Scientist: The target is a helix-turn-helix transcriptional regulator from Traorella, possibly just one domain of it.

Target sequence: MIGTRMKQLRRGSRLTSSQVARYLHIDLKLYILIESGEVTVTGEIIEKLCALYGCKEKVLYDENEKLVCHDMHALNEASLEKVADVRKLYARYVNVL

Starting minibinder: SVEVVVIVLEAVSDALSLINVSKEEKKKALPKLYQVIVDSFRKGIRDEEIAKELVREVFKGKISETDVPMVAEVLLDGIDQLENYAADQ

Predicted structure:
Amino acid sequence: MIGTRMKQLRRGSRLTSSQVARYLHIDLKLYILIESGEVTVTGEIIEKLCALYGCKEKVLYDENEKLVCHDMHALNEASLEKVADVRKLYARYVNVL
Amino acid sequence: SVEVVVIVLEAVSDALSLINVSKEEKKKALPKLYQVIVDSFRKGIRDEEIAKELVREVFKGKISETDVPMVAEVLLDGIDQLENYAADQ
């Protein structure tokens, strides 16, 4: 279930499994197994994916939550980390306002 | 174009990284996997079961069945990236 949501977010953002695996600093094989549901995703990976996609954890495991996808296909690993960092910072400012 | 070649070769490289075979076997498989991605993109093939069968044909007896779905997924990622590139042109 969460693996299906992860795949929908990734494909909707135009990212490959390899790009996300590199962003997460995990093996491509491990990422593919997590996405298929054969390996249980960790809380650390969930946090990193939420930072990457700019979403709350609920989006990843609640099928009733709307998926909002931003095109990230042109970004390399370092740029994906930067996008995630900026999104985390932005979320903190919005919460303060 | 150069961007198409890069997209496909990155997908092929990722696919080959999932399989522990000799450099000689990887050299033989490289042009076949390249062709699978380009042909599948051109024909509009996006089905996972078809992708798995194409992977089995490339490796005939040299790939375990547990690796087939993972390689197929990476090839489908490459096809998606070609579609995304084409849509942006």
């Amino acid at each position: 279930m969460i693996g299906t949501r992860m795949k929908q977010l990734r494909r909707g953002s135009r990212l490959t499994s390899s790009q996300v695996a590199r962003y997460l600093h995990i093996d491509l094989k491990l990422y593919i197994l997590i996405e298929s549901g054969e390996v249980t995703v960790t809380g650390e990976i969930i946090e990193k994916l939420c930072a990457l996609y700019g979403c709350k954890e609920k989006v990843l495991y609640d099928e009733n939550e709307k998926l909002v996808c931003h095109d990230m296909h042109a970004l390399n690993e370092a740029s994906l980390e930067k996008v995630a960092d900026v999104r985390k910072l932005y979320a903190r400012y919005v919460n303060v306002l | 174009s150069v961007e198409v070649v890069v997209i496909v070769l990155e997908a092929v490289s990722d696919a080959l990284s999932l399989i522990n075979v000799s450099k000689e076997e990887k050299k033989k498989a490289l042009p076949k996997l390249y062709q699978v991605i380009v042909d599948s993109f051109r024909k509009g093939i996006r089905d996972e079961e078809i992708a798995k069968e194409l992977v089995r044909e490339v490796f005939k007896g040299k790939i375990s069945e547990t690796d087939v779905p993972m390689v197929a997924e990476v090839l489908l990622d490459g096809i998606d990236q070609l579609e995304n590139y084409a849509a942006d042109q």

All structures and binding effects discussed here are computed, not measured. What happens in the mutant with binder aspartate 14 to isoleucine and aspartate 88 to asparagine?

Colleague: Predicted binding is greatly reduced. In the parent sequence, Asp14 hydrogen-bonds to the target's Ser18 and rests against its Leu28, while Asp88 forms a salt bridge with target Arg14 and a hydrogen bond with His73. The mutant has no reliable docked structure, and either lost carboxylate could be responsible.

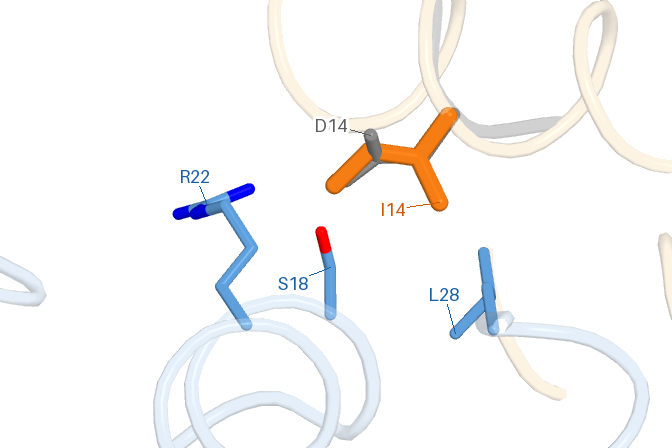
Binder aspartate 14 to isoleucine is overlaid on the parent pose near target Ser18, Arg22 and Leu28, with the old side chain gray, the new one orange and target residues blue. These views use one predicted model apiece and draw its polar contacts as dashes; the text goes by what most predictions agree on, which may be fewer bonds.

Scientist: What about aspartate 14 to asparagine, with methionine 70 to isoleucine?

Colleague: That ranks far worse, and its placement is uncertain. Asparagine keeps the shape of binder Asp14 but drops its charge. Binder Met70, in helix 4, lies against target Lys29 and Ile32, which a shorter, branched isoleucine may struggle to reach. The two effects can't be separated.

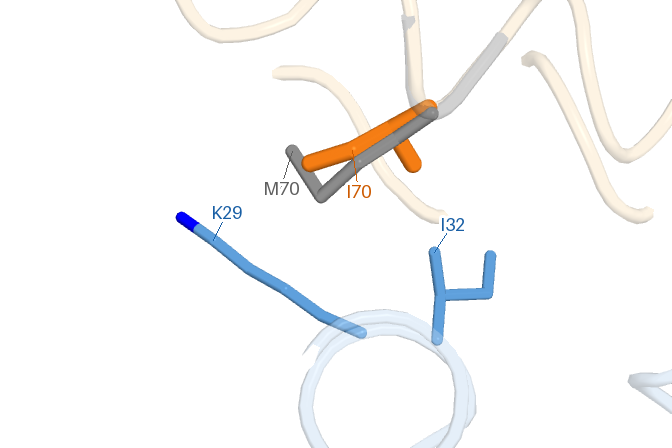
Methionine 70 to isoleucine is overlaid on the parent pose beside target Lys29 and Ile32.

Scientist: And valine 8 to isoleucine, plus asparagine 84 to aspartate?

Colleague: The predicted effect is negative. Binder Val8 has no lasting target contact, while Asn84 leans on target Arg14. An acid beside arginine sounds attractive, but the mutant can't be positioned reliably, and the contacts don't explain the loss.

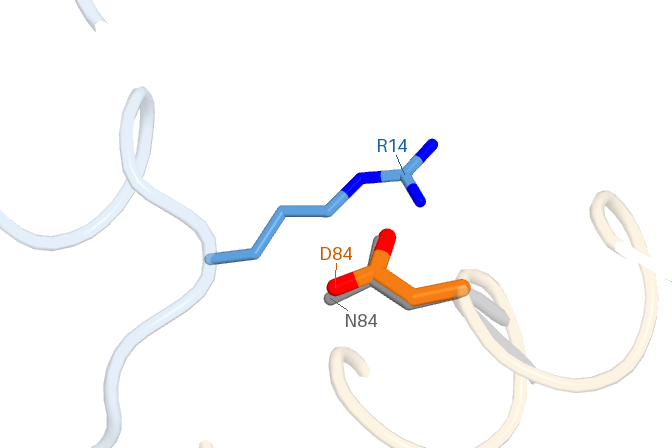
Asparagine 84 to aspartate is overlaid on the parent pose next to target Arg14.

Scientist: How does leucine 18 to alanine fare alongside methionine 70 to glutamate?

Colleague: It is far inferior by the score. Binder Leu18, in helix 1, covers target Leu28, Lys29 and Ile32, sharing that patch with Met70. No dependable pose emerges. Shrinking one side chain and charging the other probably removes much of the nonpolar contact there.

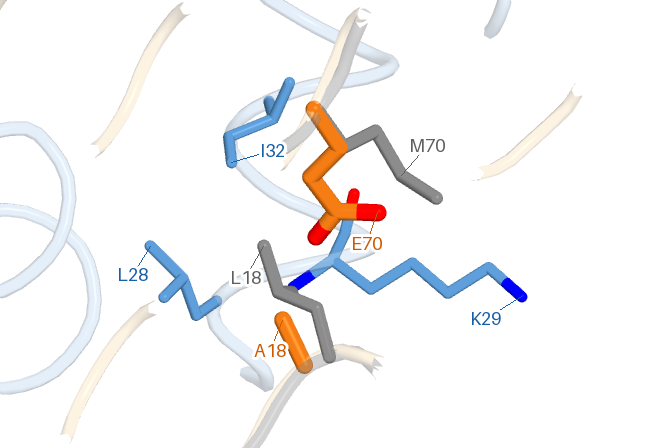
Leucine 18 to alanine and methionine 70 to glutamate are overlaid on the parent pose by target Leu28, Lys29 and Ile32.

Scientist: Suppose we take aspartate 67 to glycine and aspartate 80 to glutamine?

Colleague: Predicted affinity is much lower, with no trustworthy binding arrangement. Binder Asp67 only grazes target Lys29, but Asp80 has a salt bridge to target Arg11 that neutral glutamine cannot make. Glycine may also loosen helix 4, so either could matter.

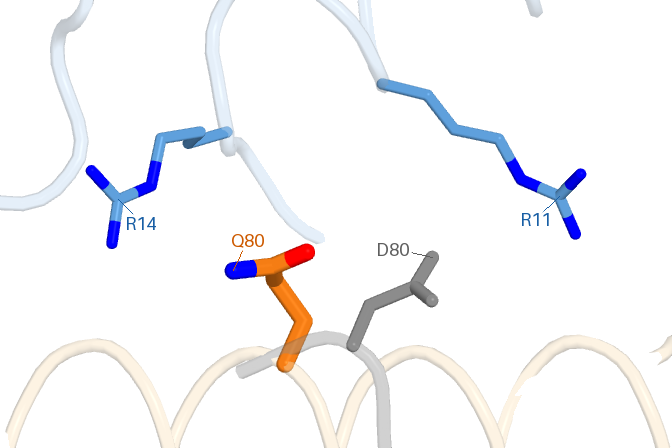
Aspartate 80 to glutamine appears with target Arg11 and Arg14.

Scientist: And aspartate 80 to glutamine with aspartate 77 to leucine?

Colleague: This mutant ranks far worse, and its docking is unresolved. Binder Asp77 pairs with target Arg10, sits against Thr16, and hydrogen-bonds to both the backbone and side chain of Ser17. Leucine can supply none of those polar bonds, though the accompanying loss of Asp80 prevents singling it out.

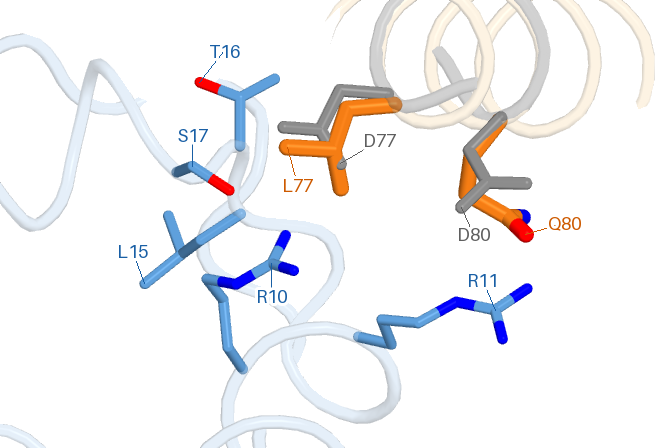
Aspartate 77 to leucine and aspartate 80 to glutamine are overlaid on the parent pose near target Arg10, Arg11, Thr16 and Ser17.

Scientist: What does leucine 18 to threonine do by itself?

Colleague: Predicted binding is reduced. Threonine is short and branches close to the backbone, so it may not reach across target Leu28, Lys29 and Ile32 as leucine does. That is an inference, since the mutant's pose is uncertain.

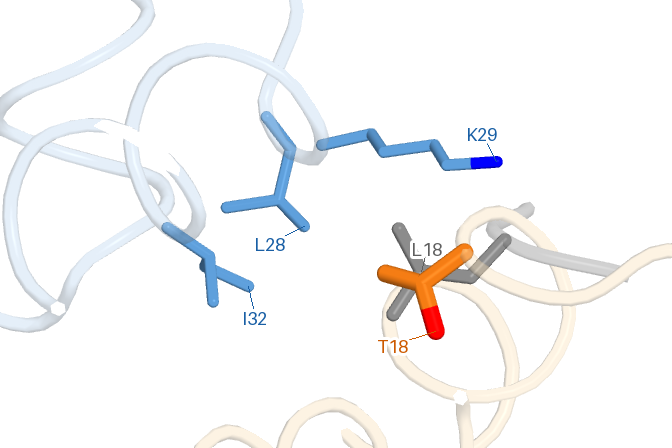
Leucine 18 to threonine is shown facing target Leu28, Lys29 and Ile32.

Scientist: How about leucine 18 to glutamine, together with valine 12 to leucine?

Colleague: The predicted effect is positive, and this becomes the parent sequence. Binder Gln18 gives up target Ile32, but lies against Asp27 and Leu28 and hydrogen-bonds to the Lys29 backbone. The pose shifts: binder Asp14 leaves target Leu28 and gains a salt bridge to Arg22, and binder Asp67 gains one to Lys29, although binder Arg46 now approaches the like-charged target Arg11. Glutamine's reach and polar tip plausibly help. Position 12 has no steady target contact before or after, but could contribute through the binder's fold.

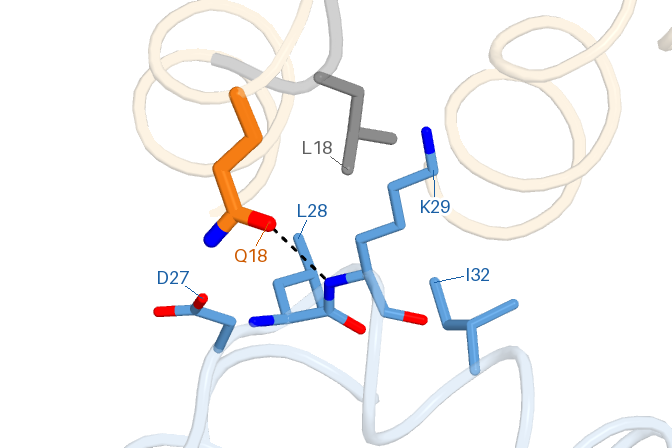
Leucine 18 to glutamine is shown among target Asp27, Leu28, Lys29 and Ile32.

Scientist: From there, what about glutamine 81 to tyrosine and aspartate 88 to glutamate?

Colleague: Predicted affinity is far lower. Binder Gln81 hydrogen-bonds to the backbone of target Arg14 and touches Thr16, in a loop where a bulky ring may not fit. Glutamate keeps the charge that binder Asp88 offers Arg14, but changes its reach. With no credible pose, the cause stays open.

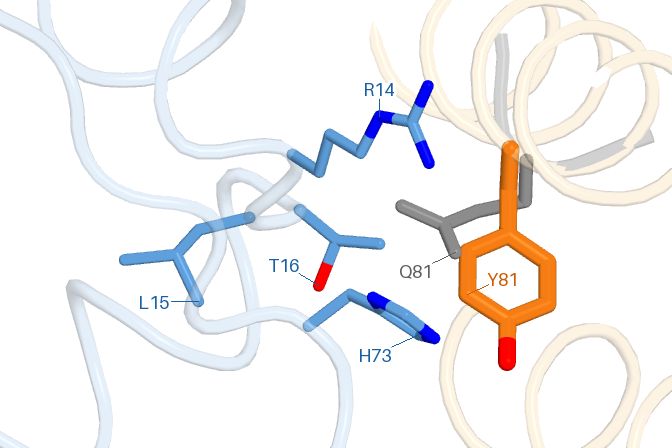
Glutamine 81 to tyrosine is overlaid on the parent pose by target Arg14, Leu15 and Thr16.

Scientist: And glutamate 10 to methionine with glutamine 18 to phenylalanine?

Colleague: That is far inferior by the score, and can't be docked with confidence. Binder Glu10 only brushes target Ser18 here. Phenylalanine lacks the amide that binder Gln18 presents to the target's Lys29 backbone and may be too bulky, but both substitutions remain suspects.

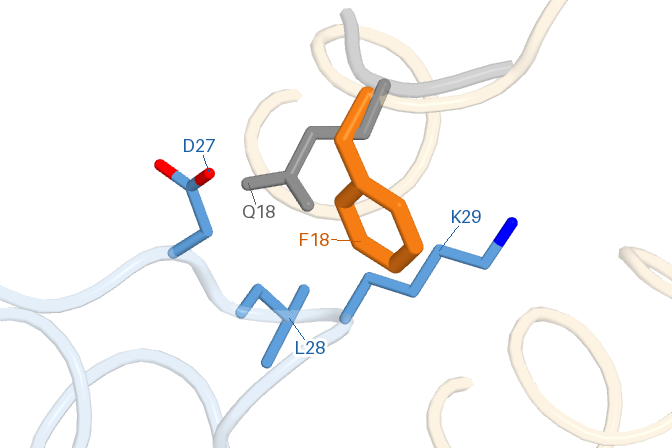
Glutamine 18 to phenylalanine is overlaid on the parent pose near target Asp27, Leu28 and Lys29.

Scientist: What comes of aspartate 80 to serine alone?

Colleague: It ranks worse. The salt bridge to target Arg11 dwindles to a faint contact. Binder Glu73 and Asp77 pair with that arginine instead, and binder Met70 picks up target Leu28, yet this apparently doesn't compensate. Arg11 seems to favor having its own acidic partner.

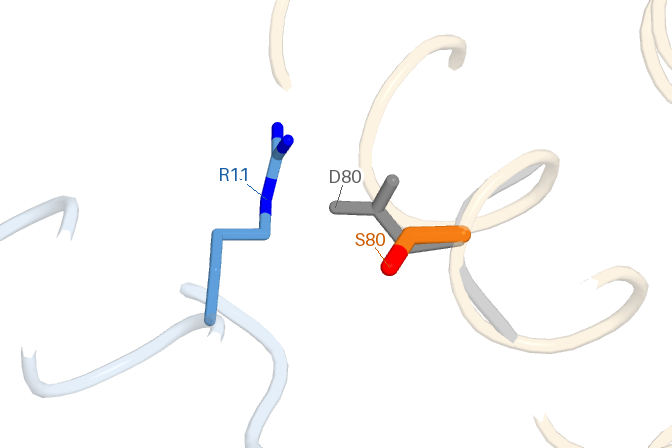
Aspartate 80 to serine is shown by target Arg11, with the old binder overlaid on the new pose.

Scientist: Then what about aspartate 14 to glutamate and aspartate 80 to glutamate?

Colleague: Predicted binding is sharply reduced, leaving the pose in doubt. Binder Asp14 engages target Ser18 and Arg22, and Asp80 engages Arg11. Both charges survive, but each side chain is a carbon longer, which suggests that geometry matters at one or both sites.

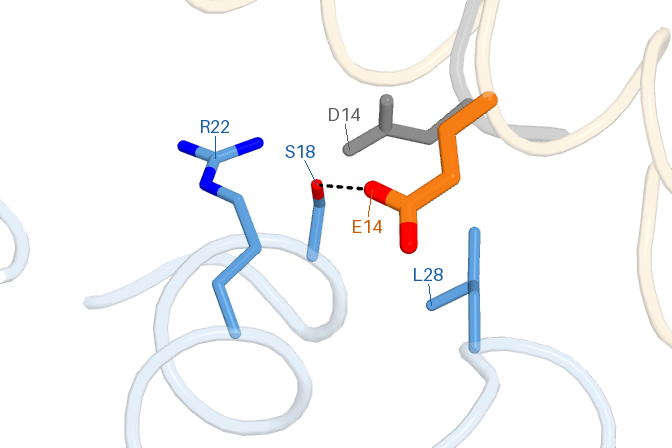
Aspartate 14 to glutamate appears with target Ser18, Arg22 and Leu28.

Scientist: How do isoleucine 37 to valine and alanine 51 to leucine do?

Colleague: The mutant is superior by the score and takes over as the parent sequence. These binder positions, in helices 2 and 3, make no steady target contact in either form, so the contacts don't explain the gain. The helices may fit together better.

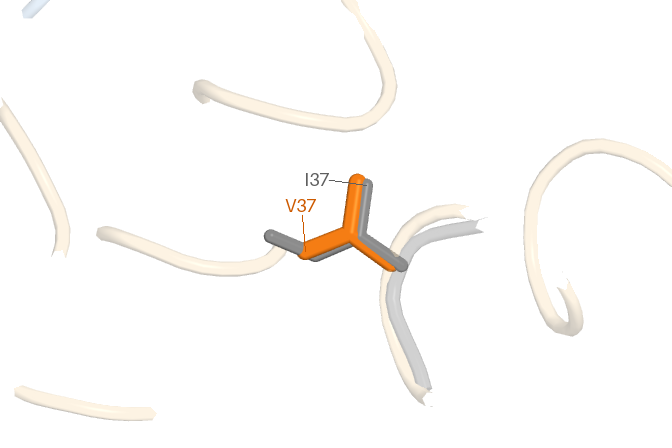
Isoleucine 37 to valine is shown with the old binder overlaid on the new pose and no target residue close enough to draw.

Scientist: What is the effect of proline 69 to phenylalanine?

Colleague: Predicted affinity is much higher, making this the new parent sequence. Proline has no steady target contact, whereas the phenylalanine ring settles against target Ile32 and Ser36. Binder Thr66 also meets target Leu33, and Gln18 gains a backbone hydrogen bond to target Lys29. Binder Glu73 loses its salt bridge to target Arg10, but also escapes the like charge of Glu35. The ring probably buries more nonpolar surface, and removing proline may steady helix 4.

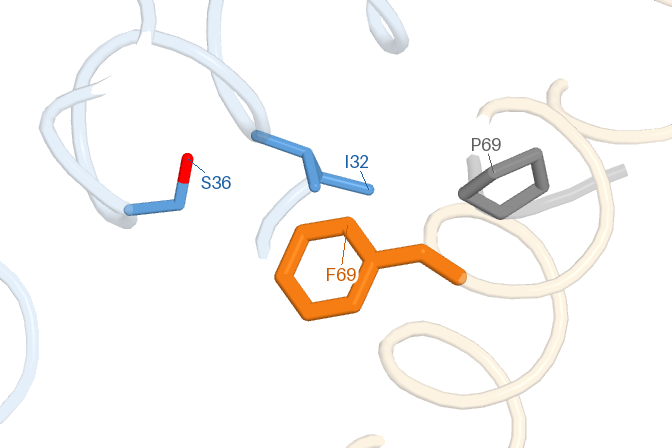
Proline 69 to phenylalanine is shown beside target Ile32 and Ser36.

Scientist: And glutamate 10 to isoleucine with aspartate 88 to proline?

Colleague: The predicted effect is strongly negative. Binder Glu10 now lies along target Arg22 and forms a salt bridge with it, while isoleucine hardly reaches Arg22 or Ser18. Pro88 loses the bridge to target Arg14. Binder Tyr85 finds target Arg14, Asp71 and His73, but that seems insufficient to replace the lost charge pairs.

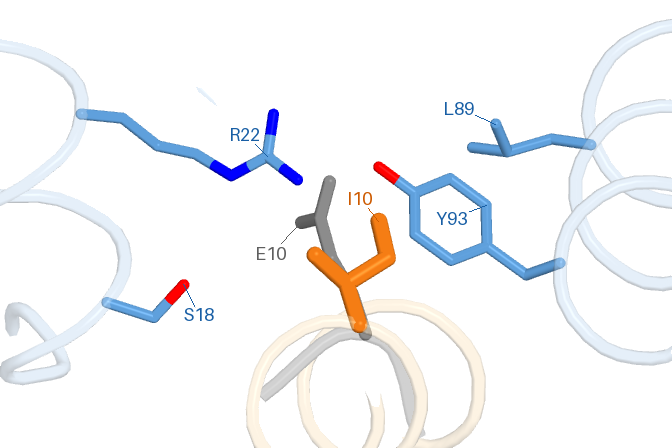
Glutamate 10 to isoleucine is shown near target Ser18 and Arg22.

Scientist: What if aspartate 14 to isoleucine is paired with lysine 27 to valine?

Colleague: It ranks far worse. Binder Ile14 rests on target Leu28, as Gln18 now does, but the hydrogen bond to target Ser18 and salt bridge to Arg22 disappear. Binder Glu10 also stops lying against Arg22, and Glu73 nears target Glu35 again. Binder position 27 has no steady target contact either way, so losing Asp14 is the likelier cause, though it isn't isolated.

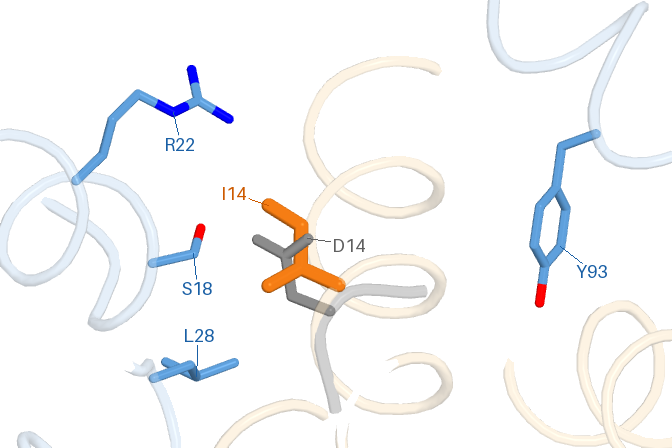
Aspartate 14 to isoleucine is shown among target Ser18, Arg22 and Leu28.

Scientist: How does aspartate 77 to glutamate compare?

Colleague: Predicted binding is reduced. Binder Glu77 keeps the bonds to target Arg10 and Ser17 and the contact with Thr16, and even lies more extensively against this site. But the pose shifts and the carboxylate comes close to target Glu35. The extra length probably brings repulsion and a poorer fit.

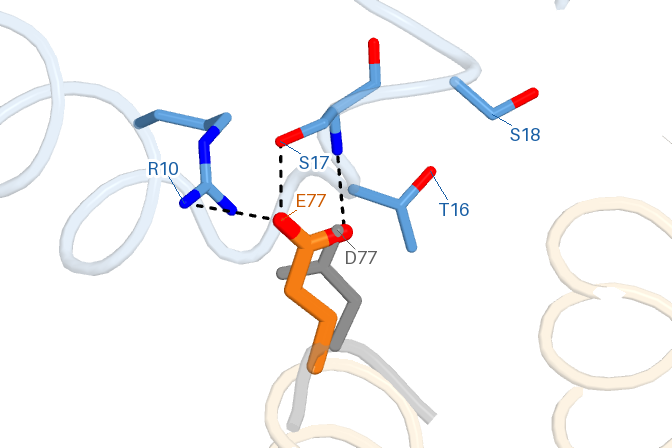
Aspartate 77 to glutamate appears with target Arg10, Thr16 and Ser17.

Scientist: And lysine 23 to leucine with aspartate 88 to lysine?

Colleague: That is inferior by the score. Binder Asp88 pairs with target Arg14 but sits near the like-charged Asp71. Lysine trades partners and bridges to Asp71, while the pose shifts and binder Asn84 hydrogen-bonds to Arg14. Arg14 may be the more valuable partner, though the substitution at binder position 23, which makes no steady target contact, could also matter.

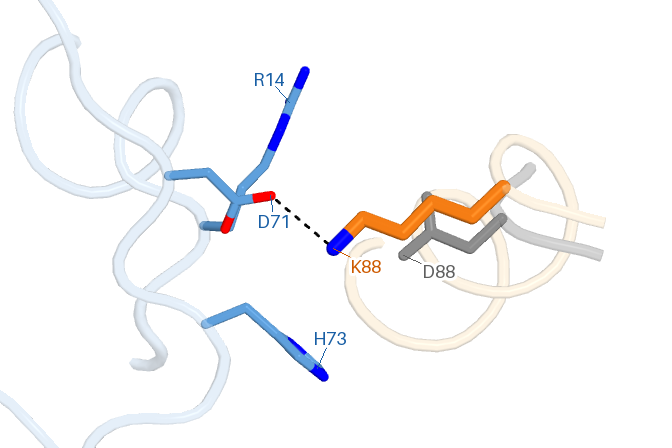
Aspartate 88 to lysine is shown near target Arg14, Asp71 and His73.

Scientist: Which design comes out best overall?

Colleague: The one carrying valine 12 to leucine, leucine 18 to glutamine, isoleucine 37 to valine, alanine 51 to leucine and proline 69 to phenylalanine. It ranks far better than the start, with a confidently predicted interface.

Final sequence: SVEVVVIVLEALSDALSQINVSKEEKKKALPKLYQVVVDSFRKGIRDEEILKELVREVFKGKISETDVFMVAEVLLDGIDQLENYAADQ

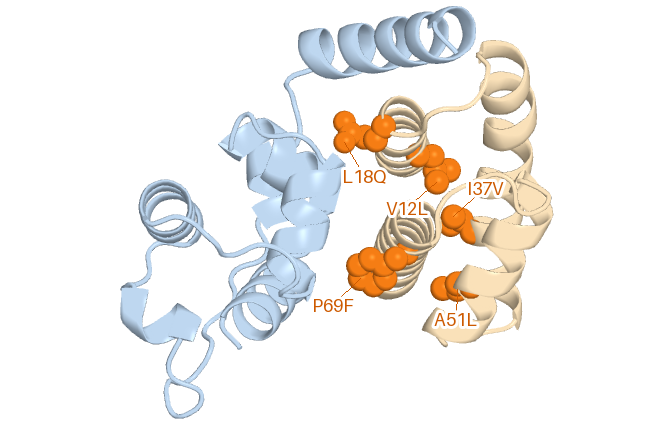
The whole final complex has the target pale blue, the binder pale orange and side chains that differ from the start as orange spheres.

Scientist: So what does this target want from a binder?

Colleague: The predictions favor acids along binder helix 4 facing the target's basic residues: Asp67 to Lys29, Glu73 to Lys7, Asp77 to Arg10 and Ser17, Asp80 to Arg11, and Asp88 to Arg14. Binder Gln81 and Asn84 add contacts to the target's Arg14 loop. On helix 1, binder Glu10 and Asp14 share target Arg22, with Asp14 also bonding to Ser18.

They also favor covering the target's Ile32 patch with binder Phe69 and Met70, flanked by Thr66 against target Leu33 and a long, polar Gln18 by target Lys29. Binder Val2, Val6 and Leu9 meet target Arg87, Val86 and Tyr90 respectively, though no mutant probes them.

The predictions argue against neutralizing the arginine-facing acids, lengthening Asp77, or shortening position 18. More tentatively, since the evidence comes from paired substitutions, they disfavor lengthening the other aspartates tested, aromatic rings at 18 or 81, and replacing Met70.